# Designing an antibody against a HicA family toxin

The target is a type II toxin-antitoxin system HicA family toxin from a Chloroflexota bacterium: MPRRPRVTGRKVAKVLEKAGFILSRTRGSHHIYRHPESGRRVTVPVHRGRIIPPGTLANILRQAGLNWEDFEGLL

The starting antibody Fv, numbered sequentially along each chain: VH: EVQLQESGPGLVQPSQSLSITCTVSGFSLSEYFVHWVRQSPGKGLEWLGVIGPSGFTKYNAAFISRLSISKDNSKSQVFFKMNSLQTNDTAIYFCVRGVSLLTRLSYWGQGTLVTVSA VL: DVLMTQTPLSLPVSLGDQASISCRSSQTLVSSSGNGYLEWYLQKPGQSPKLLIYKLSNRFSGVPDRFSGSGSGTDFTLKISRVEAADLGVYYCFQHRRGPYTFGGGTKLEIK

Structure prediction before any mutation:
Amino acid sequence: MPRRPRVTGRKVAKVLEKAGFILSRTRGSHHIYRHPESGRRVTVPVHRGRIIPPGTLANILRQAGLNWEDFEGLL
Amino acid sequence: EVQLQESGPGLVQPSQSLSITCTVSGFSLSEYFVHWVRQSPGKGLEWLGVIGPSGFTKYNAAFISRLSISKDNSKSQVFFKMNSLQTNDTAIYFCVRGVSLLTRLSYWGQGTLVTVSA
Amino acid sequence: DVLMTQTPLSLPVSLGDQASISCRSSQTLVSSSGNGYLEWYLQKPGQSPKLLIYKLSNRFSGVPDRFSGSGSGTDFTLKISRVEAADLGVYYCFQHRRGPYTFGGGTKLEIK
């Protein structure tokens, strides 16, 4: 099984920004990103210092339309 | 309608600095990436760098020591500055709207010719 | 840097012909999951380049279906099924998998 990066929500948010997503709103710890061209919407839980669970990260990437190699290339 | 337009000096002397302003319309600099590409007879098309919605910049390593890109979102302007020009920097310089670092250079400005000559 | 080699440098055609343009990269541009980081651009005389194909084979908005992109690994092809006068110009491949992002040297599509 390929290894997956261990990253915080803040780091994931930076990757989404590099992929063209814009922060649309914040609901508590949930930062909601939108892509202006595709209309995709991605919710990222941002908790100071906490690593996003692997399943949650996989779901974020699916919502964003990014594969793991895209994600790693934007880290 | 998406438009980008470059405004540059035309003629530059060797060792001088180049400043080009890209004025955009039909989209917000807070939402899209602007890339810089140049075209010369000797080297063809070369990707130079990019500025993103948040102000993130990435440069071609061959140019990083002398290139800076900045912007003013409220004026819809992106600024390109390159120091220490030489004759082989003669090229048409383009600003280009992209969606991300990894995607599609979909809208190009008309380009501005910069000639570096003594 | 990823070297992008296009062949041929010049491709003379008659209108209505099929044209095939090759692009070869010095490193793979296709991920293990099948995503490709290769685009094709057309620069018509006196104009800026325009995006034709992204992600190997996806046509950009407004691009006719006579344009098709394909390839895998390090070998990529752009085909034009029936060349029209509006298709004449210089075609560039472009990789954005590894910085610095790089273009091919171009293939000039011109009338015999």

Every structure and binding effect described here is a computed prediction, not a measurement.

1. Heavy-chain S100G with light-chain Y101F is predicted to improve binding. The starting design cannot be placed reliably on the target, but this candidate can. Gly100, in CDR-H3, grazes the target's Lys18, Ala19 and Gly20, while Phe101, in CDR-L3, makes no lasting contact. Glycine may let the loop sit closer, though neither replacement is tested alone. This becomes the parent, the design that following candidates are built from and compared with.

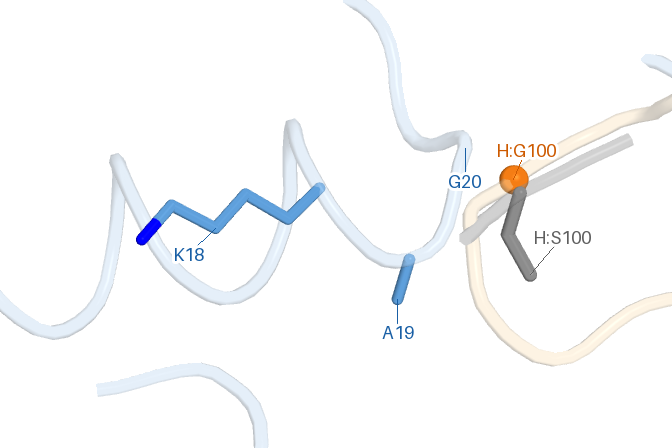
Heavy-chain S100G beside target Lys18, Ala19 and Gly20, with the old side chain gray, the new one orange and target residues blue, as in all close-ups. Only one of the repeated predictions is pictured each time, with dashes for its possible hydrogen bonds; the text follows the consensus of the predictions, so the two can differ.

2. Heavy-chain E31V/L105I comes out ahead in the prediction. In CDR-H1, Glu31 lies against the target's Ile22 and forms a salt bridge with its Arg34. Val31 rests on target Pro36 instead, and heavy-chain Pro53 picks up Ile22. A small nonpolar residue plausibly suits this hydrophobic patch, but position 105 may contribute despite making no steady contact before or after. Both replacements are kept.

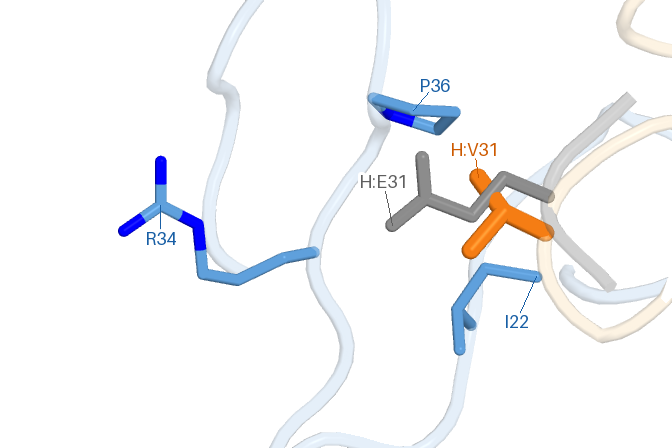
Heavy-chain E31V with target Ile22, Arg34 and Pro36.

3. Heavy-chain F33H is predicted to impair binding. The parent's Phe33, in CDR-H1, leans on target Lys18, whose long aliphatic stem makes a good surface for a ring. Histidine trades this for a hydrogen bond to the backbone of target Glu17. In these surroundings, the bond apparently does not repay the lost packing.

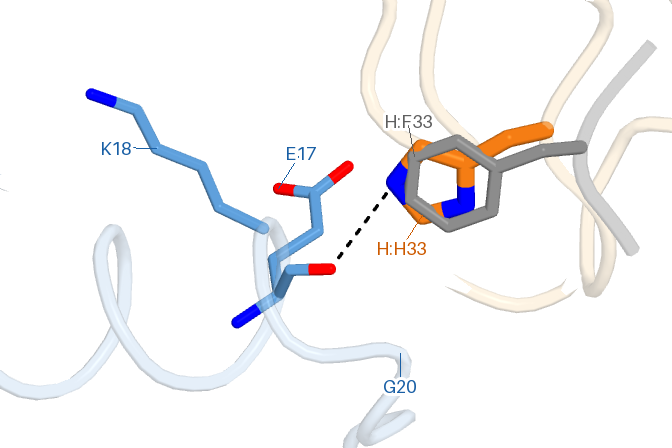
Heavy-chain F33H with target Glu17, Lys18 and Gly20.

4. With heavy-chain Y32M/F33N and light-chain S31A/S33L, the candidate falls far behind in the prediction and has no dependable placement. The heavy chain gives up the Phe33 ring on target Lys18 and Tyr32's glancing touch on Pro36. In CDR-L1, Ser31 only skims the target, but Ser33 hydrogen-bonds to target Asn67, which a leucine side chain cannot do. Any of these losses could matter.

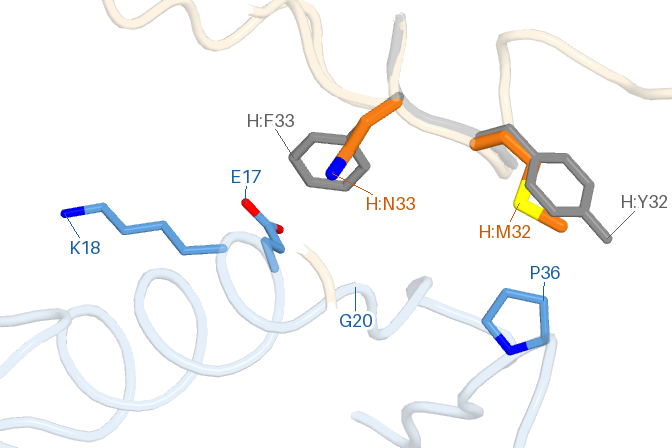
Heavy-chain Y32M/F33N, overlaid on the parent's pose, with target Glu17, Lys18, Gly20 and Pro36.

5. Heavy-chain F56W/L101Q is predicted to impair binding severely, leaving the complex uncertain. In the parent, Phe56 of CDR-H2 and Leu101 of CDR-H3 both press on target Lys18. Leu101 also reaches target Leu74 and makes a backbone-to-backbone hydrogen bond with Lys18. Polar glutamine probably fits this greasy spot poorly, and tryptophan may be too bulky, but their effects cannot be separated.

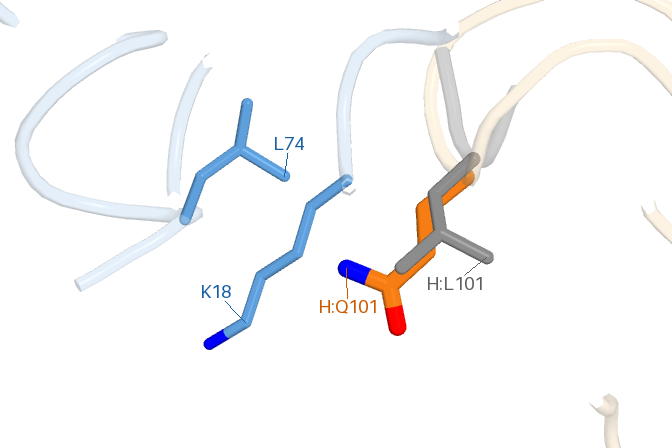
Heavy-chain L101Q with target Lys18 and Leu74.

6. Heavy-chain G55D/G100S plus light-chain S33D/N35E comes out far behind in the prediction, with no trustworthy arrangement of the chains. Heavy-chain Gly55 has no regular contact to lose, but serine returns to the close approach at position 100. On the light chain, Ser33 bonds to target Asn67, and Asn35 brushes Asn67 and Asp70. Crowding by the serine or repulsion near Asp70 could be responsible.

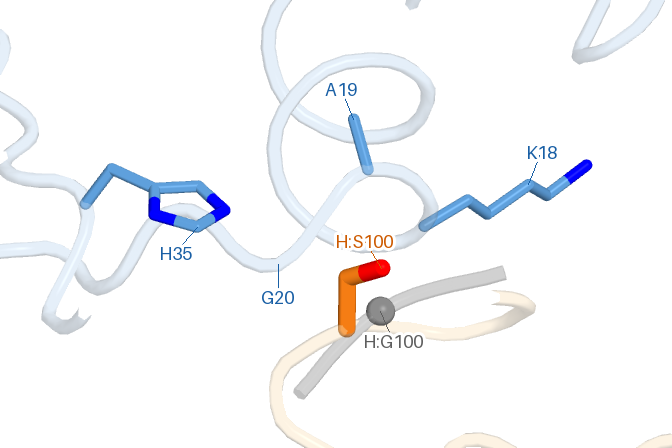
Heavy-chain G100S, overlaid on the parent's pose, with target Lys18, Ala19, Gly20 and His35.

7. For heavy-chain V99K/R104N, the prediction is that binding is greatly impaired, and no clear binding mode emerges. Both CDR-H3 positions face one target loop in the parent: Val99 sits against Pro36 and Glu37, and Arg104 pairs with the charge of Glu37. Lysine might seem a natural partner for that acid, but it does not make up for removing the compact valine and the arginine together.

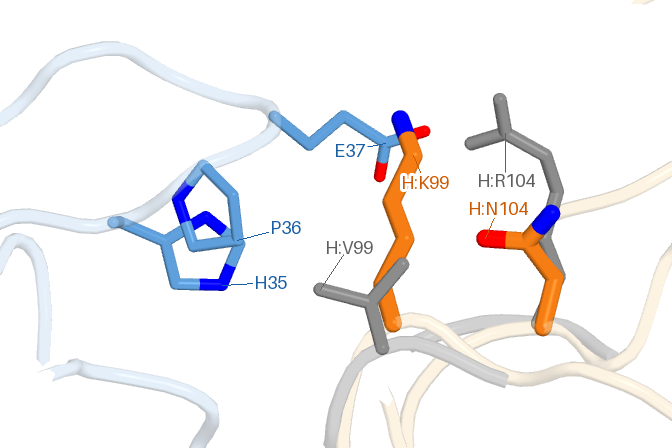
Heavy-chain V99K/R104N, overlaid on the parent's pose, with target His35, Pro36 and Glu37.

8. Heavy-chain G100D comes out behind in the prediction. The antibody adopts a different pose, in which Asp100 hydrogen-bonds to target Asn67 but lies near the like charge of target Asp70. The shift suggests that glycine's spot beside the target's Lys18, Ala19 and Gly20 has little room for a side chain.

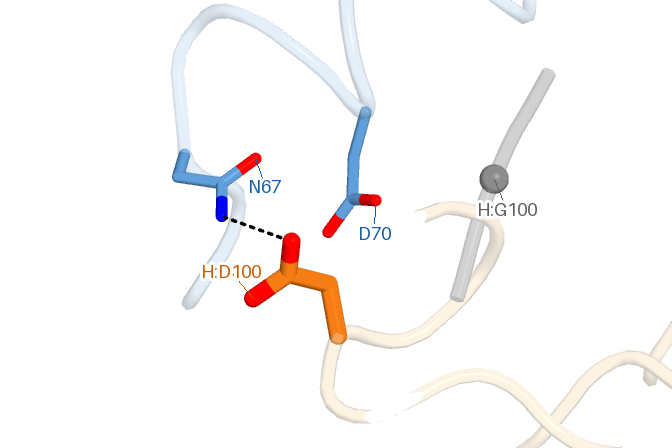
Heavy-chain G100D with target Asn67 and Asp70, the parent overlaid on the new pose.

9. Heavy-chain F56M is predicted to impair binding. Methionine lies against target Lys18 just as phenylalanine does, so the contacts offer no clear explanation. A flat, rigid ring may cover the lysine stem better than a flexible chain can.

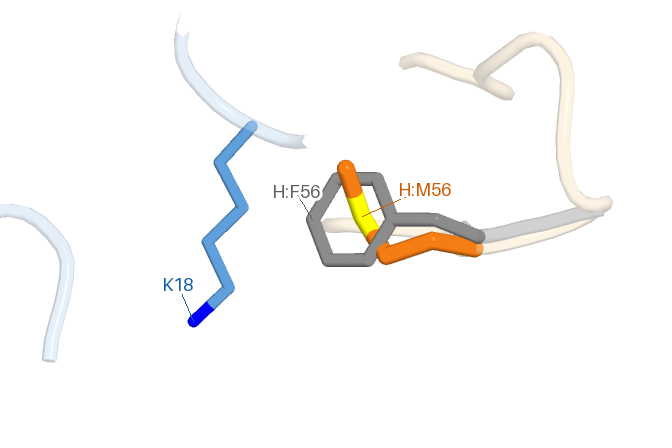
Heavy-chain F56M with target Lys18.

10. Light-chain S33D is predicted to improve binding. Aspartate keeps serine's hydrogen bond to target Asn67 and adds packing against the same residue. Its carboxylate is a good acceptor for an asparagine amide, and its extra size probably makes a snugger fit. The replacement joins the parent, and its effect here suggests that the trouble in candidate 6 came from the accompanying changes.

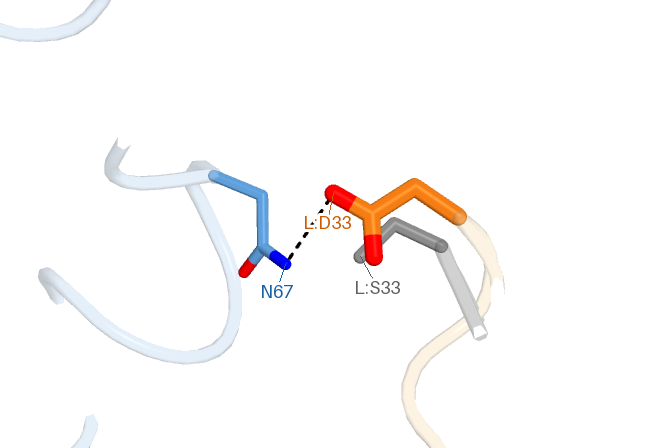
Light-chain S33D with target Asn67.

11. Combining heavy-chain V99I with light-chain S32R puts the candidate well behind in the prediction, by a large margin. Ile99 stays on target Glu37 but loses Pro36. In CDR-L1, Ser32 hydrogen-bonds to target Glu69 through both backbone and side chain, whereas Arg32 offers packing and a salt bridge. That exposed charge pair may be worth less than serine's short-range bonds, though the isoleucine could share the blame.

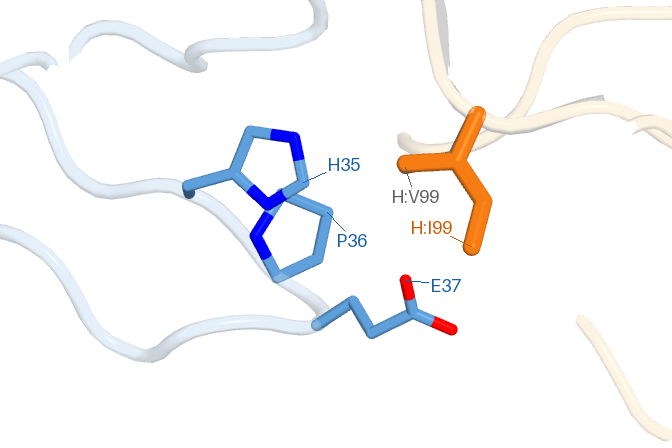
Heavy-chain V99I with target His35, Pro36 and Glu37.

12. Light-chain S31A/S32Y is predicted to impair binding sharply, and the antibody no longer settles into a reliable position. In the current parent, Ser31 hydrogen-bonds to target Asn67 and Ser32 to target Glu69. Alanine lacks a hydroxyl, and tyrosine holds its own much farther from the backbone, so the pair likely dismantles this close polar network.

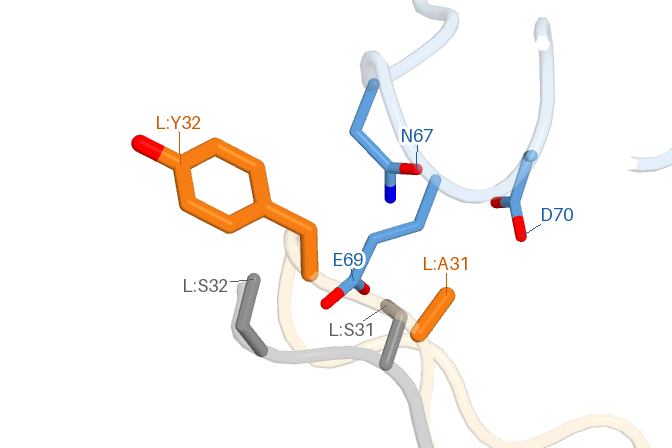
Light-chain S31A/S32Y, overlaid on the parent's pose, with target Asn67, Glu69 and Asp70.

13. Light-chain Y37G/R97G comes out far behind in the prediction, with its placement unresolved. Tyr37 of CDR-L1 both rests on and hydrogen-bonds to target Asp70, while Arg97 of CDR-L3 forms a salt bridge with target Glu69. Glycines strip away these partners for the acidic helix and may also loosen the loops.

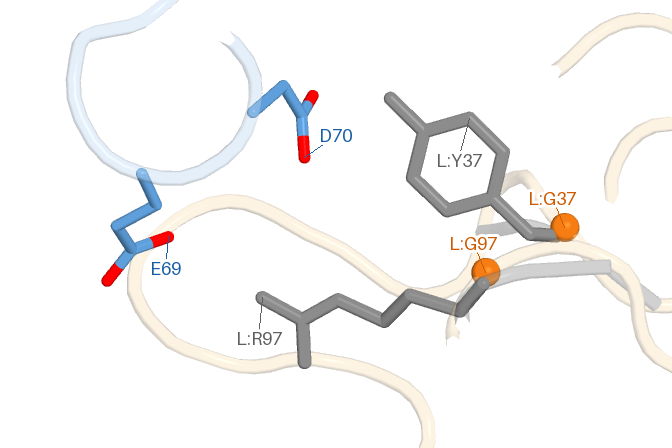
Light-chain Y37G/R97G, overlaid on the parent's pose, with target Glu69 and Asp70.

14. Heavy-chain F33H, now in the parent carrying light-chain Asp33, comes out behind in the prediction. Phenylalanine covers the target's Lys18 and Gly20, while histidine only skims those residues and Glu17, this time without a hydrogen bond. The smaller, more polar ring seems to fill the space less well here.

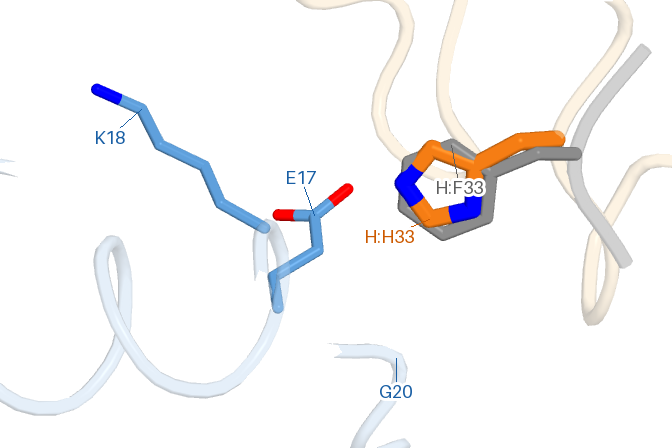
Heavy-chain F33H with target Glu17, Lys18 and Gly20.

15. Heavy-chain F33H/V99F is predicted to impair binding heavily. His33 again makes only faint contact, and Phe99 keeps target Glu37 but not Pro36. Target Ile22 passes from heavy-chain Pro53 to Val31. The drop is larger than with F33H alone, which suggests that a bulky ring at position 99 adds its own cost.

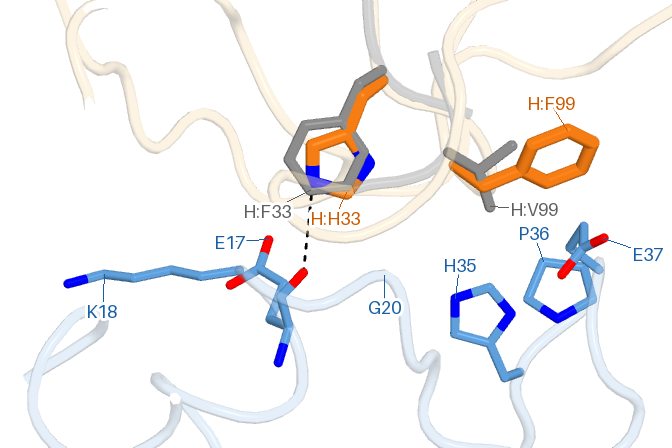
Heavy-chain F33H/V99F with target Glu17, Lys18, Gly20, His35, Pro36 and Glu37.

16. Heavy-chain V31E/G100S/L102M with light-chain H96N lands far behind in the prediction and yields no convincing complex. It undoes two earlier gains' interface changes, Val31 on target Pro36 and the close-fitting Gly100. It also swaps out Leu102, which nestles against the target's Asp70 and Leu74. Light-chain His96 has no persistent contact, so the heavy-chain changes are the likelier cause.

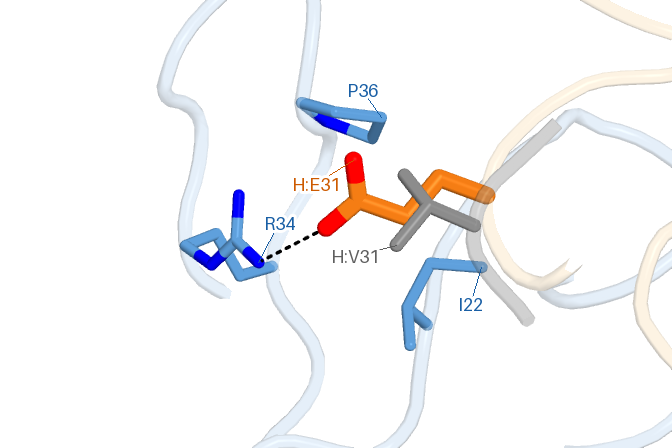
Heavy-chain V31E with target Ile22, Arg34 and Pro36.

17. Heavy-chain F56L together with light-chain D33N is predicted to impair binding greatly. Leu56 still meets target Lys18, and Asn33 retains both the hydrogen bond and the packing with target Asn67. The contacts do not explain the drop, though it fits the earlier single replacements, which favor phenylalanine and aspartate at these positions.

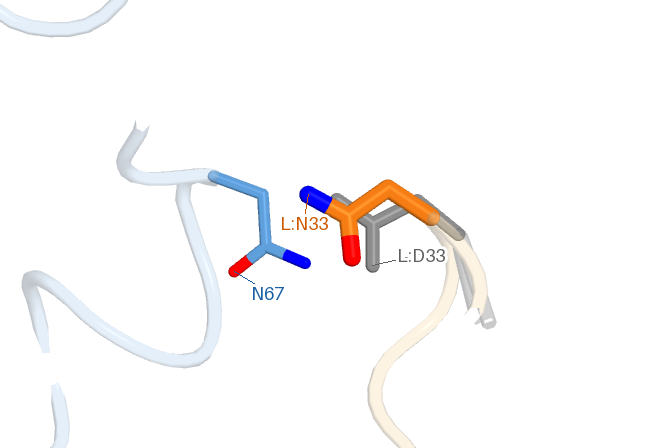
Light-chain D33N with target Asn67.

18. Heavy-chain F33H/K58L/R104P with light-chain G99L comes out ahead in the prediction. His33 now both hydrogen-bonds to the backbone of target Glu17 and rests on Lys18. Pro104 gives up arginine's salt bridge to target Glu37, and neither new leucine holds a contact. Elsewhere, heavy-chain Phe56 gains target Glu17, light-chain Ser31 settles against Glu69, and heavy-chain Val99 leaves Pro36. Since F33H alone falls behind twice, its companions may reshape the loops in a way that accommodates it, but none can be credited individually. All four are kept.

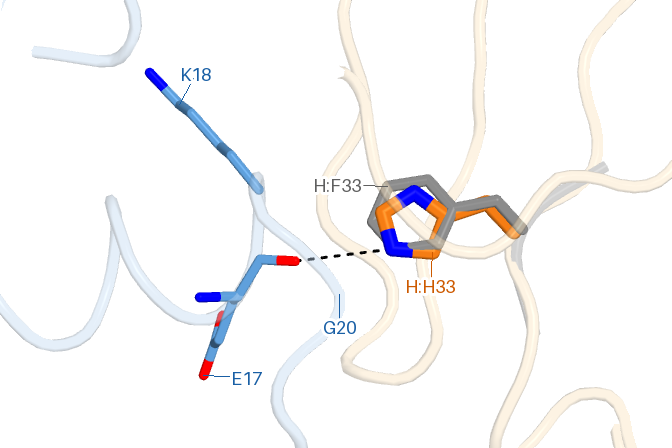
Heavy-chain F33H with target Glu17, Lys18 and Gly20.

Candidate 18 is the best design overall, far ahead of the start in the prediction and with a confidently modelled interface. It carries heavy-chain E31V/F33H/K58L/S100G/R104P/L105I and light-chain S33D/G99L/Y101F.

Its sequence is: VH: EVQLQESGPGLVQPSQSLSITCTVSGFSLSVYHVHWVRQSPGKGLEWLGVIGPSGFTLYNAAFISRLSISKDNSKSQVFFKMNSLQTNDTAIYFCVRGVGLLTPISYWGQGTLVTVSA VL: DVLMTQTPLSLPVSLGDQASISCRSSQTLVSSDGNGYLEWYLQKPGQSPKLLIYKLSNRFSGVPDRFSGSGSGTDFTLKISRVEAADLGVYYCFQHRRLPFTFGGGTKLEIK

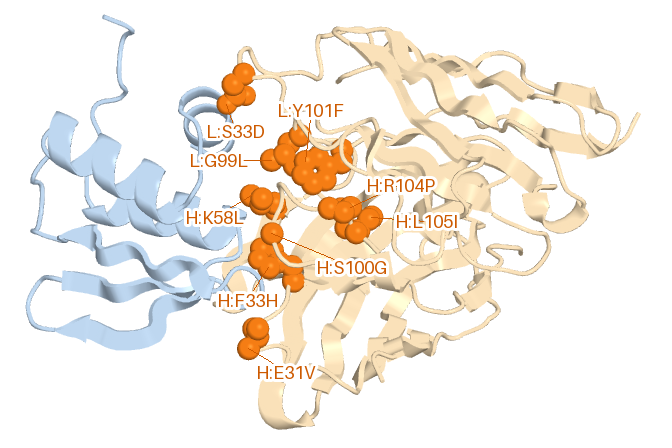
The final complex, with the target pale blue, the antibody pale orange and side chains that differ from the start as orange spheres.

So what does this target want from a binder? Around its Glu17 and Lys18, the predictions favor close packing by the heavy chain: phenylalanine at 56, glycine at 100, and leucines at 101 and 102 extending to target Leu74. Heavy-chain Ser54 adds a hydrogen bond to Glu17. Position 33 takes a ring, with histidine coming out ahead only alongside the last set of replacements.

At the target's Ile22, Pro36 and Glu37, the favored design has compact valines at heavy-chain 31 and 99. Heavy-chain Tyr32 and Arg97 supply polar partners for Glu37, and the salt bridge from position 104 can be spared.

The target's Asn67, Glu69 and Asp70 call for well-placed polar groups on the light chain: small serines at 31 and 32, aspartate at 33, tyrosine at 37 and arginine at 97. Of these, only the aspartate is supported by a single replacement.

The predictions argue against an acid at heavy-chain 100 and a flexible substitute for Phe56. With less certainty, since the changes come in groups, they also disfavor enlarging heavy-chain Val99 or light-chain Ser32, making heavy-chain Leu101 polar, and stripping away the partners of target Glu69 and Asp70. A new hydrogen bond or salt bridge is not enough on its own when it costs a close fit.